Student: The target is a putative ester cyclase from Hyphomicrobiales.

Target sequence: MNDTARNEQVVRQLYEYIQRNDAGGFAAVVSEKHTDHSNGRNGPAGFAQAVNNIHKAYSDLKSELQLIVASGDLVVAQWRETGVHTGQFFNLKPTNKPFEATGLNMYRVVDGKIVDSWISVDPRTIRAQQAAQAALEG

Starting minibinder sequence: LDLPKVKLTEEEEKEADEVYVKGKKKIIEYILDSGNKEKAEEAKKILDGANNYFKKYYFPFYLLFFF

Co-folded model of the target and the binder:
């Protein structure tokens, strides 16, 4: 398996761990020195905590890759997440409504582990979530 | 963590959407143009720029949806 195919597989495996909420699995694909440049959720523990929080807030969570492209040490992944907002998340009350988001992330992979991540979310899907919260409150 | 209080104008929402779409397209094009190291660094800068638009307008909601 060449380096770009291996790097792509690392990111595919990451998304399997995300889907399953597999807290113990992230250390296999995320470096202890990993830096998340977007949100500061660093390393395997940062990934596991963030993923668990999402799974607690959103029932029937499905996280899928729509596109994955690897070149050199970089992997770009377009993702889609769906679920139902049934749980408390920080001060966001459950809306009990369907949720869908899409985004595009970039990862740098070195020696079979993610060492950097950059995350972007389609703002149109965030606005739908904001509107659902506002309607709940007023 | 409080809900975002900033309400964007229709034009600001359109701008944020266009930055995301343009950034996404550019990043994919650079990666598909085969691993050129300078193009990879440009893709990082474009993604960071798109992130800064999103963080400016949608923080902290940005923290909810990732990986």
């Amino acid at each position: 398996m060449n380096d770009t195919a291996r790097n792509e597989q690392v990111v595919r495996q990451l998304y399997e761990y995300i889907q399953r909420n597999d807290a113990g699995g992230f250390a296999a694909v995320v470096s202890e020195k990993h830096t998340d440049h977007s949100n500061g959720r660093n390393g395997p523990a940062g990934f596991a905590q963030a993923v668990n929080n999402i799974h607690k807030a959103y029932s029937d969570l499905k996280s899928e890759l729509q596109l994955i492209v690897a070149s050199g040490d970089l992997v770009v992944a377009q993702w889609r997440e769906t679920g139902v907002h049934t749980g408390q998340f920080f001060n966001l009350k459950p809306t009990n409504k369907p949720f869908e988001a899409t985004g595009l992330n970039m990862y740098r992979v070195v020696d079979g582990k993610i060492v950097d991540s950059w995350i972007s979310v389609d703002p149109r899907t965030i606005r739908a979530q904001q509107a659902a919260q506002a309607a709940l409150e007023g | 963590l409080d809900l975002p209080k900033v309400k964007l104008t229709e034009e600001e929402e359109k701008e944020a959407d266009e930055v995301y779409v343009k950034g996404k397209k550019k990043i994919i094009e650079y990666i598909l143009d085969s691993g050129n190291k300078e193009k990879a660094e440009e893709a990082k800068k474009i993604l960071d720029g798109a992130n800064n638009y999103f963080k400016k307008y949608y923080f902290p909601f940005y923290l909810l949806f990732f990986f």

Tutor: All structures and binding changes here are computational predictions, not measurements.

Student: What does D48M, in the binder's second helix, do?

Tutor: Predicted binding is about the same, so the starting sequence remains the working design. The aspartate only grazes target W118, while methionine lies against both W118 and H37. Elsewhere, though, some contacts disappear, including the salt bridge from binder E13 to target R127, so gains and losses may cancel.

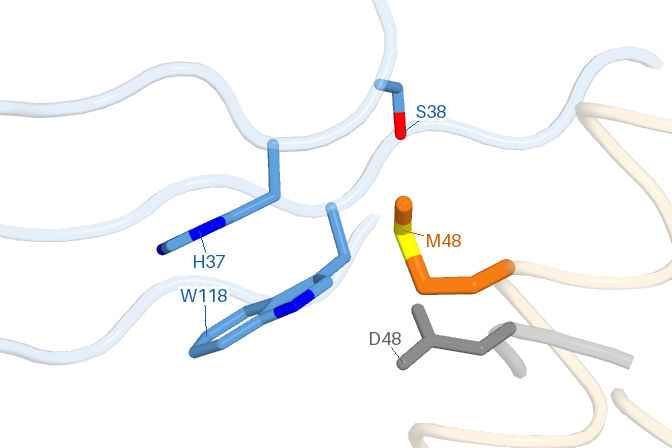
D48M, with the old side chain in gray, the new one in orange, and target H37, S38 and W118 in blue. Here and below, any dashes link polar atoms that lie close in one sampled model; a bond that most other predictions lack is treated as absent in the text.

Student: What about Y20N, in the first helix?

Tutor: That swap is predicted to weaken binding, and Y20 stays. Tyrosine rests along the target stretch from S120 to P123, whereas the asparagine cannot be placed reliably. A small polar amide probably cannot replace the broad surface of a ring.

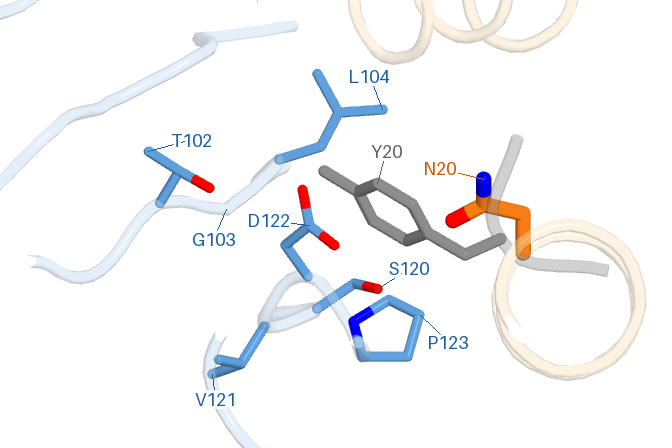
Y20N beside target L104 and S120 through P123.

Student: And I31M, farther along that helix?

Tutor: It comes out ahead in the prediction and enters the working design. Isoleucine touches target V69, S71, L74 and V76; methionine keeps those and also reaches A70 and V75. Its longer, unbranched chain seems to fit these largely nonpolar strands better, even though some other contacts go, such as binder K55's hydrogen bond to the target S38 backbone.

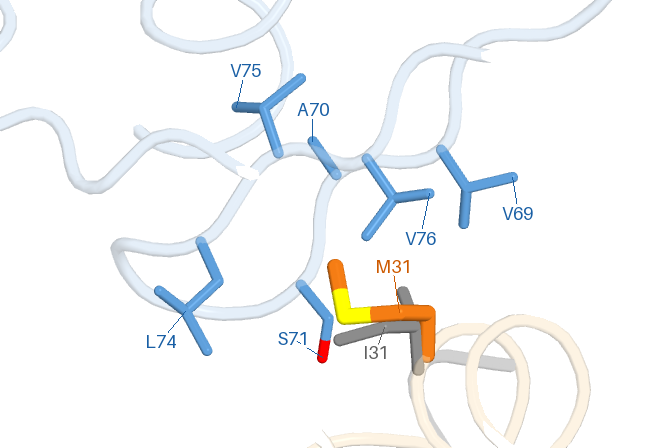
I31M with target V69, A70, S71, L74, V75 and V76.

Student: How does A50M, in the binder's second helix, fare?

Tutor: Predicted binding is much stronger, so the working design becomes I31M+A50M. Alanine has no consistent partner, and methionine merely brushes target S120. Other contacts shift: binder Y58 meets target P123 and binder F66 meets target F99, while binder Y20 and F66 leave target V121. These small changes don't explain so large a gain.

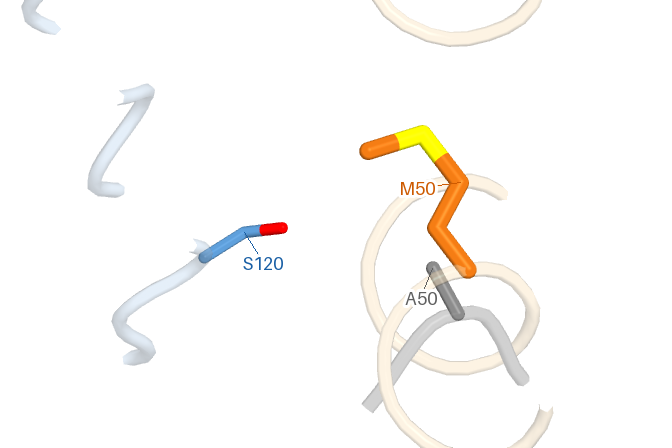
Binder swap A50M near target S120.

Student: What happens with V21D, in the first helix?

Tutor: The predicted effect is neutral, and valine stays. It hardly reaches target R124, with which aspartate forms a salt bridge. But the new negative charge also sits near target D122, and that repulsion may offset the attraction.

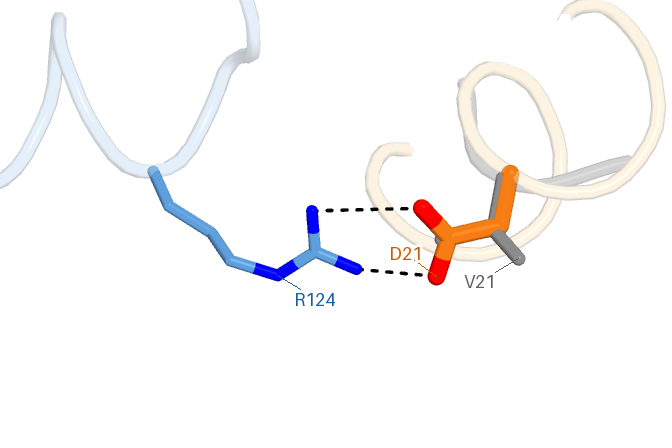
V21D alongside target R124.

Student: What does D48E do in the second helix?

Tutor: This candidate comes out level with the working design and is set aside. Glutamate's extra carbon turns a glancing touch on target W118 into closer contact and a hydrogen bond. As with methionine here, more contact with that tryptophan brings no net predicted benefit.

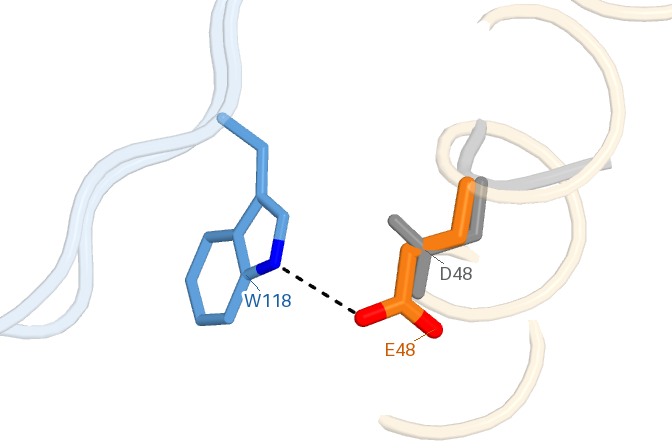
D48E next to target W118.

Student: How about L64F, in the third helix?

Tutor: Predicted binding hardly moves, so leucine remains. In this model leucine just skims target V121, while phenylalanine lies against target loop residues N39 and R41 and makes backbone hydrogen bonds with them. Meanwhile binder F66 loses target F99 and binder F67 loses target I119, so the tail may simply be trading contacts.

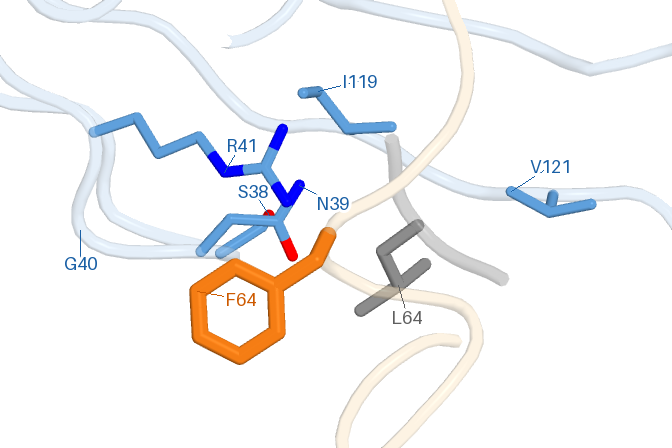
L64F among target N39, R41, I119 and V121.

Student: And N51I, in the second helix?

Tutor: It is predicted to strengthen binding, making the working design I31M+A50M+N51I. Asparagine hydrogen-bonds to target S120 and the I119 backbone. Isoleucine gives up those bonds but nestles against target S38, W118, I119 and S120, while binder L47 gains contact with target M106. A polar group must shed water to bond at an interface, so a well-fitting nonpolar side chain may be the better bargain here.

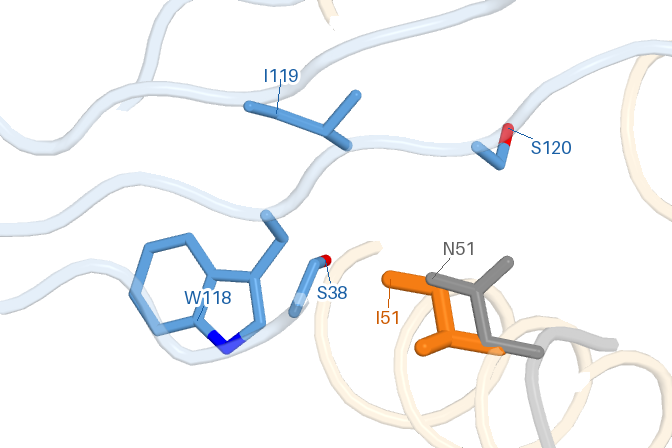
N51I with target S38, W118, I119 and S120.

Student: What about A43Y, in the same helix?

Tutor: The calculation strongly disfavors it, and alanine is kept. Alanine scarcely meets target M106, whereas tyrosine presses against M106 and L74. However, binder E41 loses its salt bridge to target R108, and binder I51 loses touch with target S120. The bulky ring may be pushing the helix out of its seat.

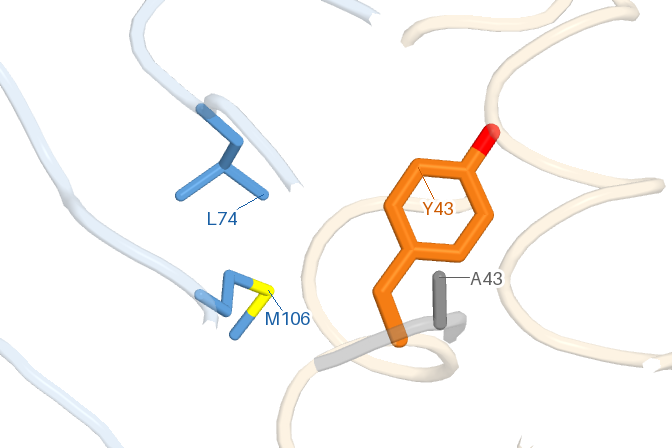
A43Y beside target L74 and M106.

Student: How does E13Q, in the first helix, compare?

Tutor: Predicted binding is essentially unchanged, so E13 stays. Glutamine still leans on target R127 but lacks the charge for glutamate's salt bridge. That bridge apparently adds little, as is common for ion pairs that compete with water.

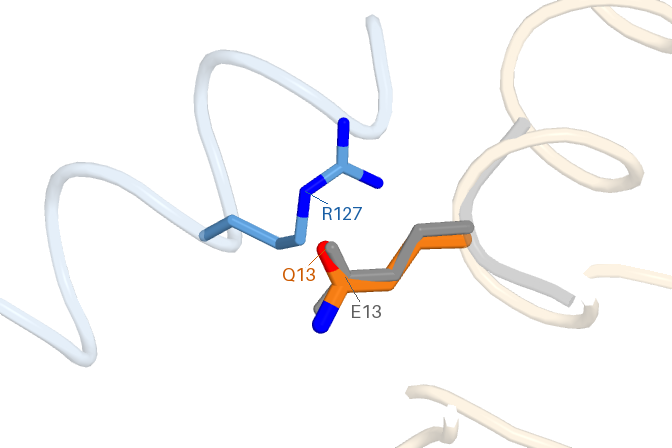
E13Q next to target R127.

Student: What does F65L do in the binder's tail?

Tutor: It comes out even in the prediction and is not carried forward. Phenylalanine contacts target Y58, V121 and Q129, and the smaller leucine keeps only V121. A nonpolar side chain at V121 may be enough, without the ring's extra reach.

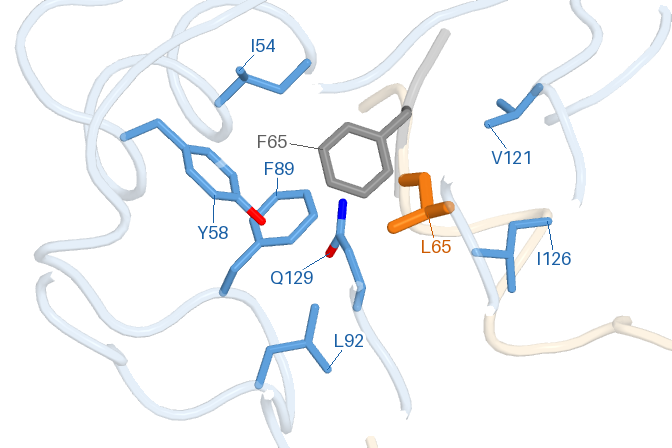
F65L with target Y58, V121, I126 and Q129.

Student: And K24M, in the first helix?

Tutor: The calculation has no real preference, so lysine stays. Methionine drops the hydrogen bond to target Q78 but still rests on target L104. Lysine's long carbon stem resembles methionine, which may be why either serves.

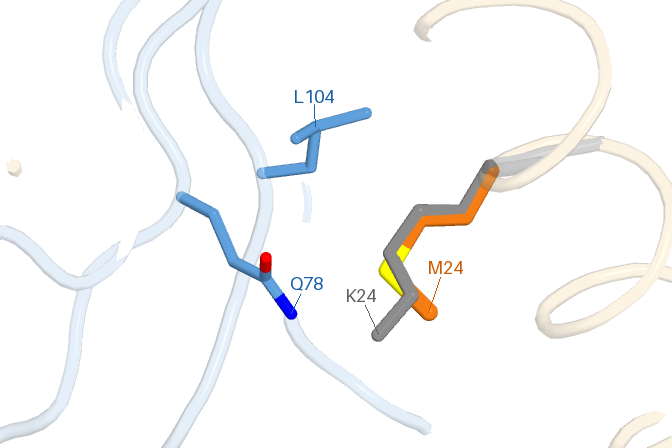
K24M near target Q78 and L104.

Student: What is the result for Y20F, a turn earlier?

Tutor: Predicted binding holds steady, and the working design keeps tyrosine. Both rings touch target D122 and P123, and phenylalanine adds target G103 and L104. Set beside Y20N, this suggests that the ring matters and the hydroxyl is dispensable.

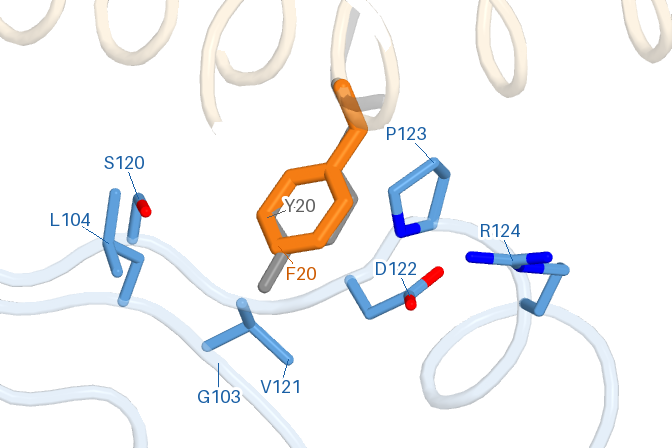
Y20F with target G103, L104, D122 and P123.

Student: What about D2F, in the binder's opening loop?

Tutor: There is no appreciable predicted effect, so D2 remains. Aspartate makes only a faint contact with target N91, and phenylalanine finds no lasting partner. A large hydrophobic group presumably offers little without a surface to cover.

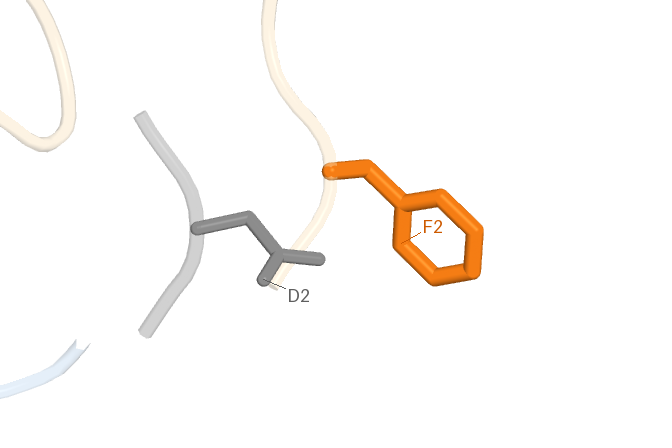
D2F, with the old binder laid onto the new pose and no target residue near enough to draw.

Student: How does L64F fare now that the working design includes N51I?

Tutor: Again the predicted effect is neutral, and leucine is retained. This time leucine sits against target loop residues F89, F90 and L92, and phenylalanine keeps only F90. The partners differ from those in the earlier comparison, suggesting that this position has no single snug site.

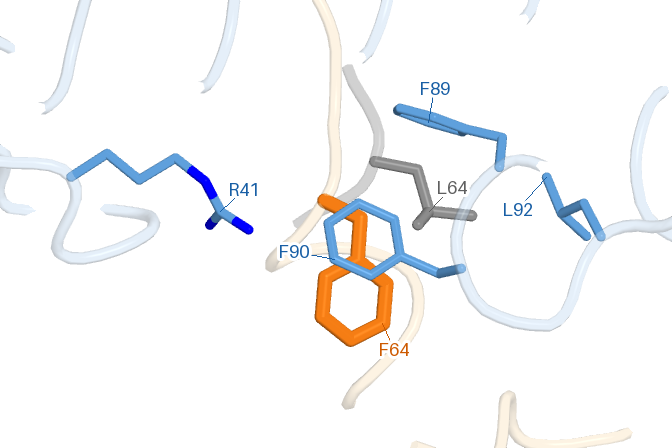
L64F with target R41, F89, F90 and L92.

Student: And L3W, back in the opening loop?

Tutor: This candidate ties with the working design in the prediction and is left out. Leucine lightly brushes target N91 and L92; tryptophan settles on L92, with a backbone hydrogen bond to N91. Binder I51 also loses its contact with target S120, which might cancel any gain.

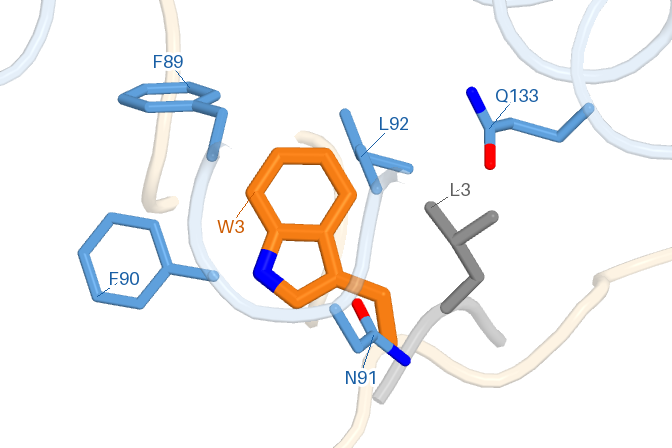
L3W near target F89, F90, N91 and L92.

Student: What does L32R do in the first helix?

Tutor: It leaves predicted binding about where it is, so L32 stays. Leucine and arginine both lie against target V69. Arginine's carbon stem can plausibly supply that contact while its charged tip stays in water.

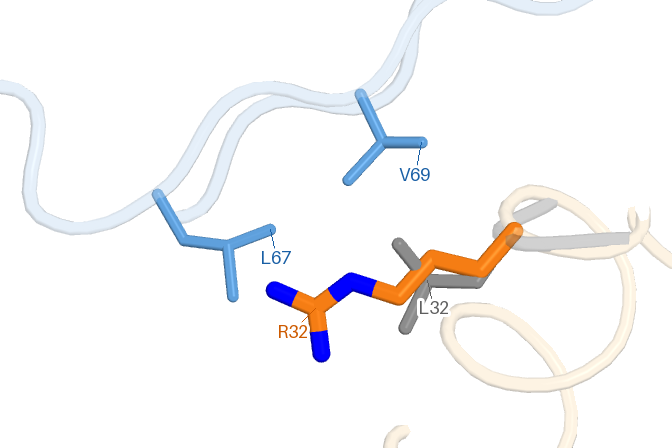
L32R beside target L67 and V69.

Student: And M31W, next door?

Tutor: The predicted effect is strongly negative, and methionine is kept. Methionine spans target V69 to S71 and L74 to V76, but the model finds no dependable placement for tryptophan. A site that accepts isoleucine and prefers methionine probably lacks room for a rigid double ring, though no reliable contacts are available to confirm that.

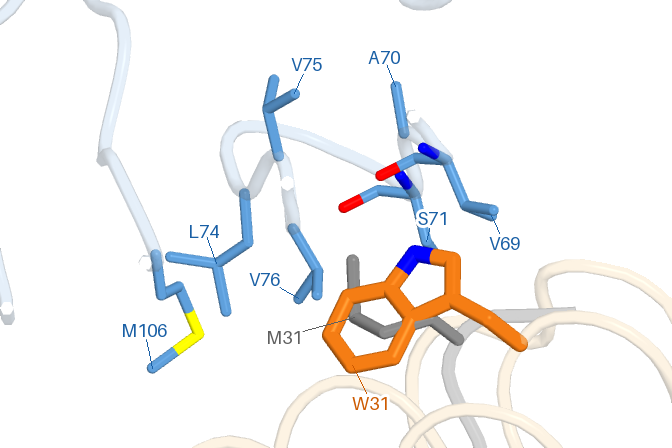
M31W with target V69, S71, L74, V76 and M106.

Student: Which design ranks best overall?

Tutor: I31M+A50M+N51I, whose predicted binding is much stronger than that of the starting design, and whose interface is modelled with confidence.

Final sequence: LDLPKVKLTEEEEKEADEVYVKGKKKIIEYMLDSGNKEKAEEAKKILDGMINYFKKYYFPFYLLFFF

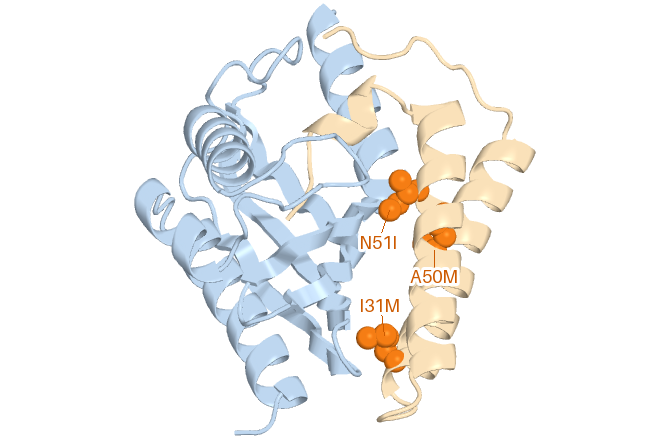
The final complex, with the target in pale blue, the binder in pale orange, and the side chains of I31M+A50M+N51I as orange spheres.

Student: So what does this target want from a binder?

Tutor: The predictions favor nonpolar side chains sized to their sites. At binder position 31, that means flexible methionine against the target strands around V69 and V76. At 51, isoleucine is preferred to a hydrogen-bonding amide beside target S38 and W118 to S120. At 50, methionine is strongly favored over alanine, for reasons the contacts leave open. At 20, either tyrosine or phenylalanine supplies a ring against target D122 and P123.

The modelled interface also rests on binder K44 and L47 against target M106 and W118, binder Y58, F61 and Y62 around target I126, and binder F67 among target I18, V51 and I54. No candidate varies those positions, so their preferences are untested.

The calculation is indifferent to the swaps tried at binder positions 2, 3, 13, 21, 24, 32, 48, 64 and 65, even where they add or remove a salt bridge or hydrogen bond. It argues against shrinking binder position 20 to asparagine, and especially against large rings at 31 or 43, where methionine and alanine, respectively, are favored.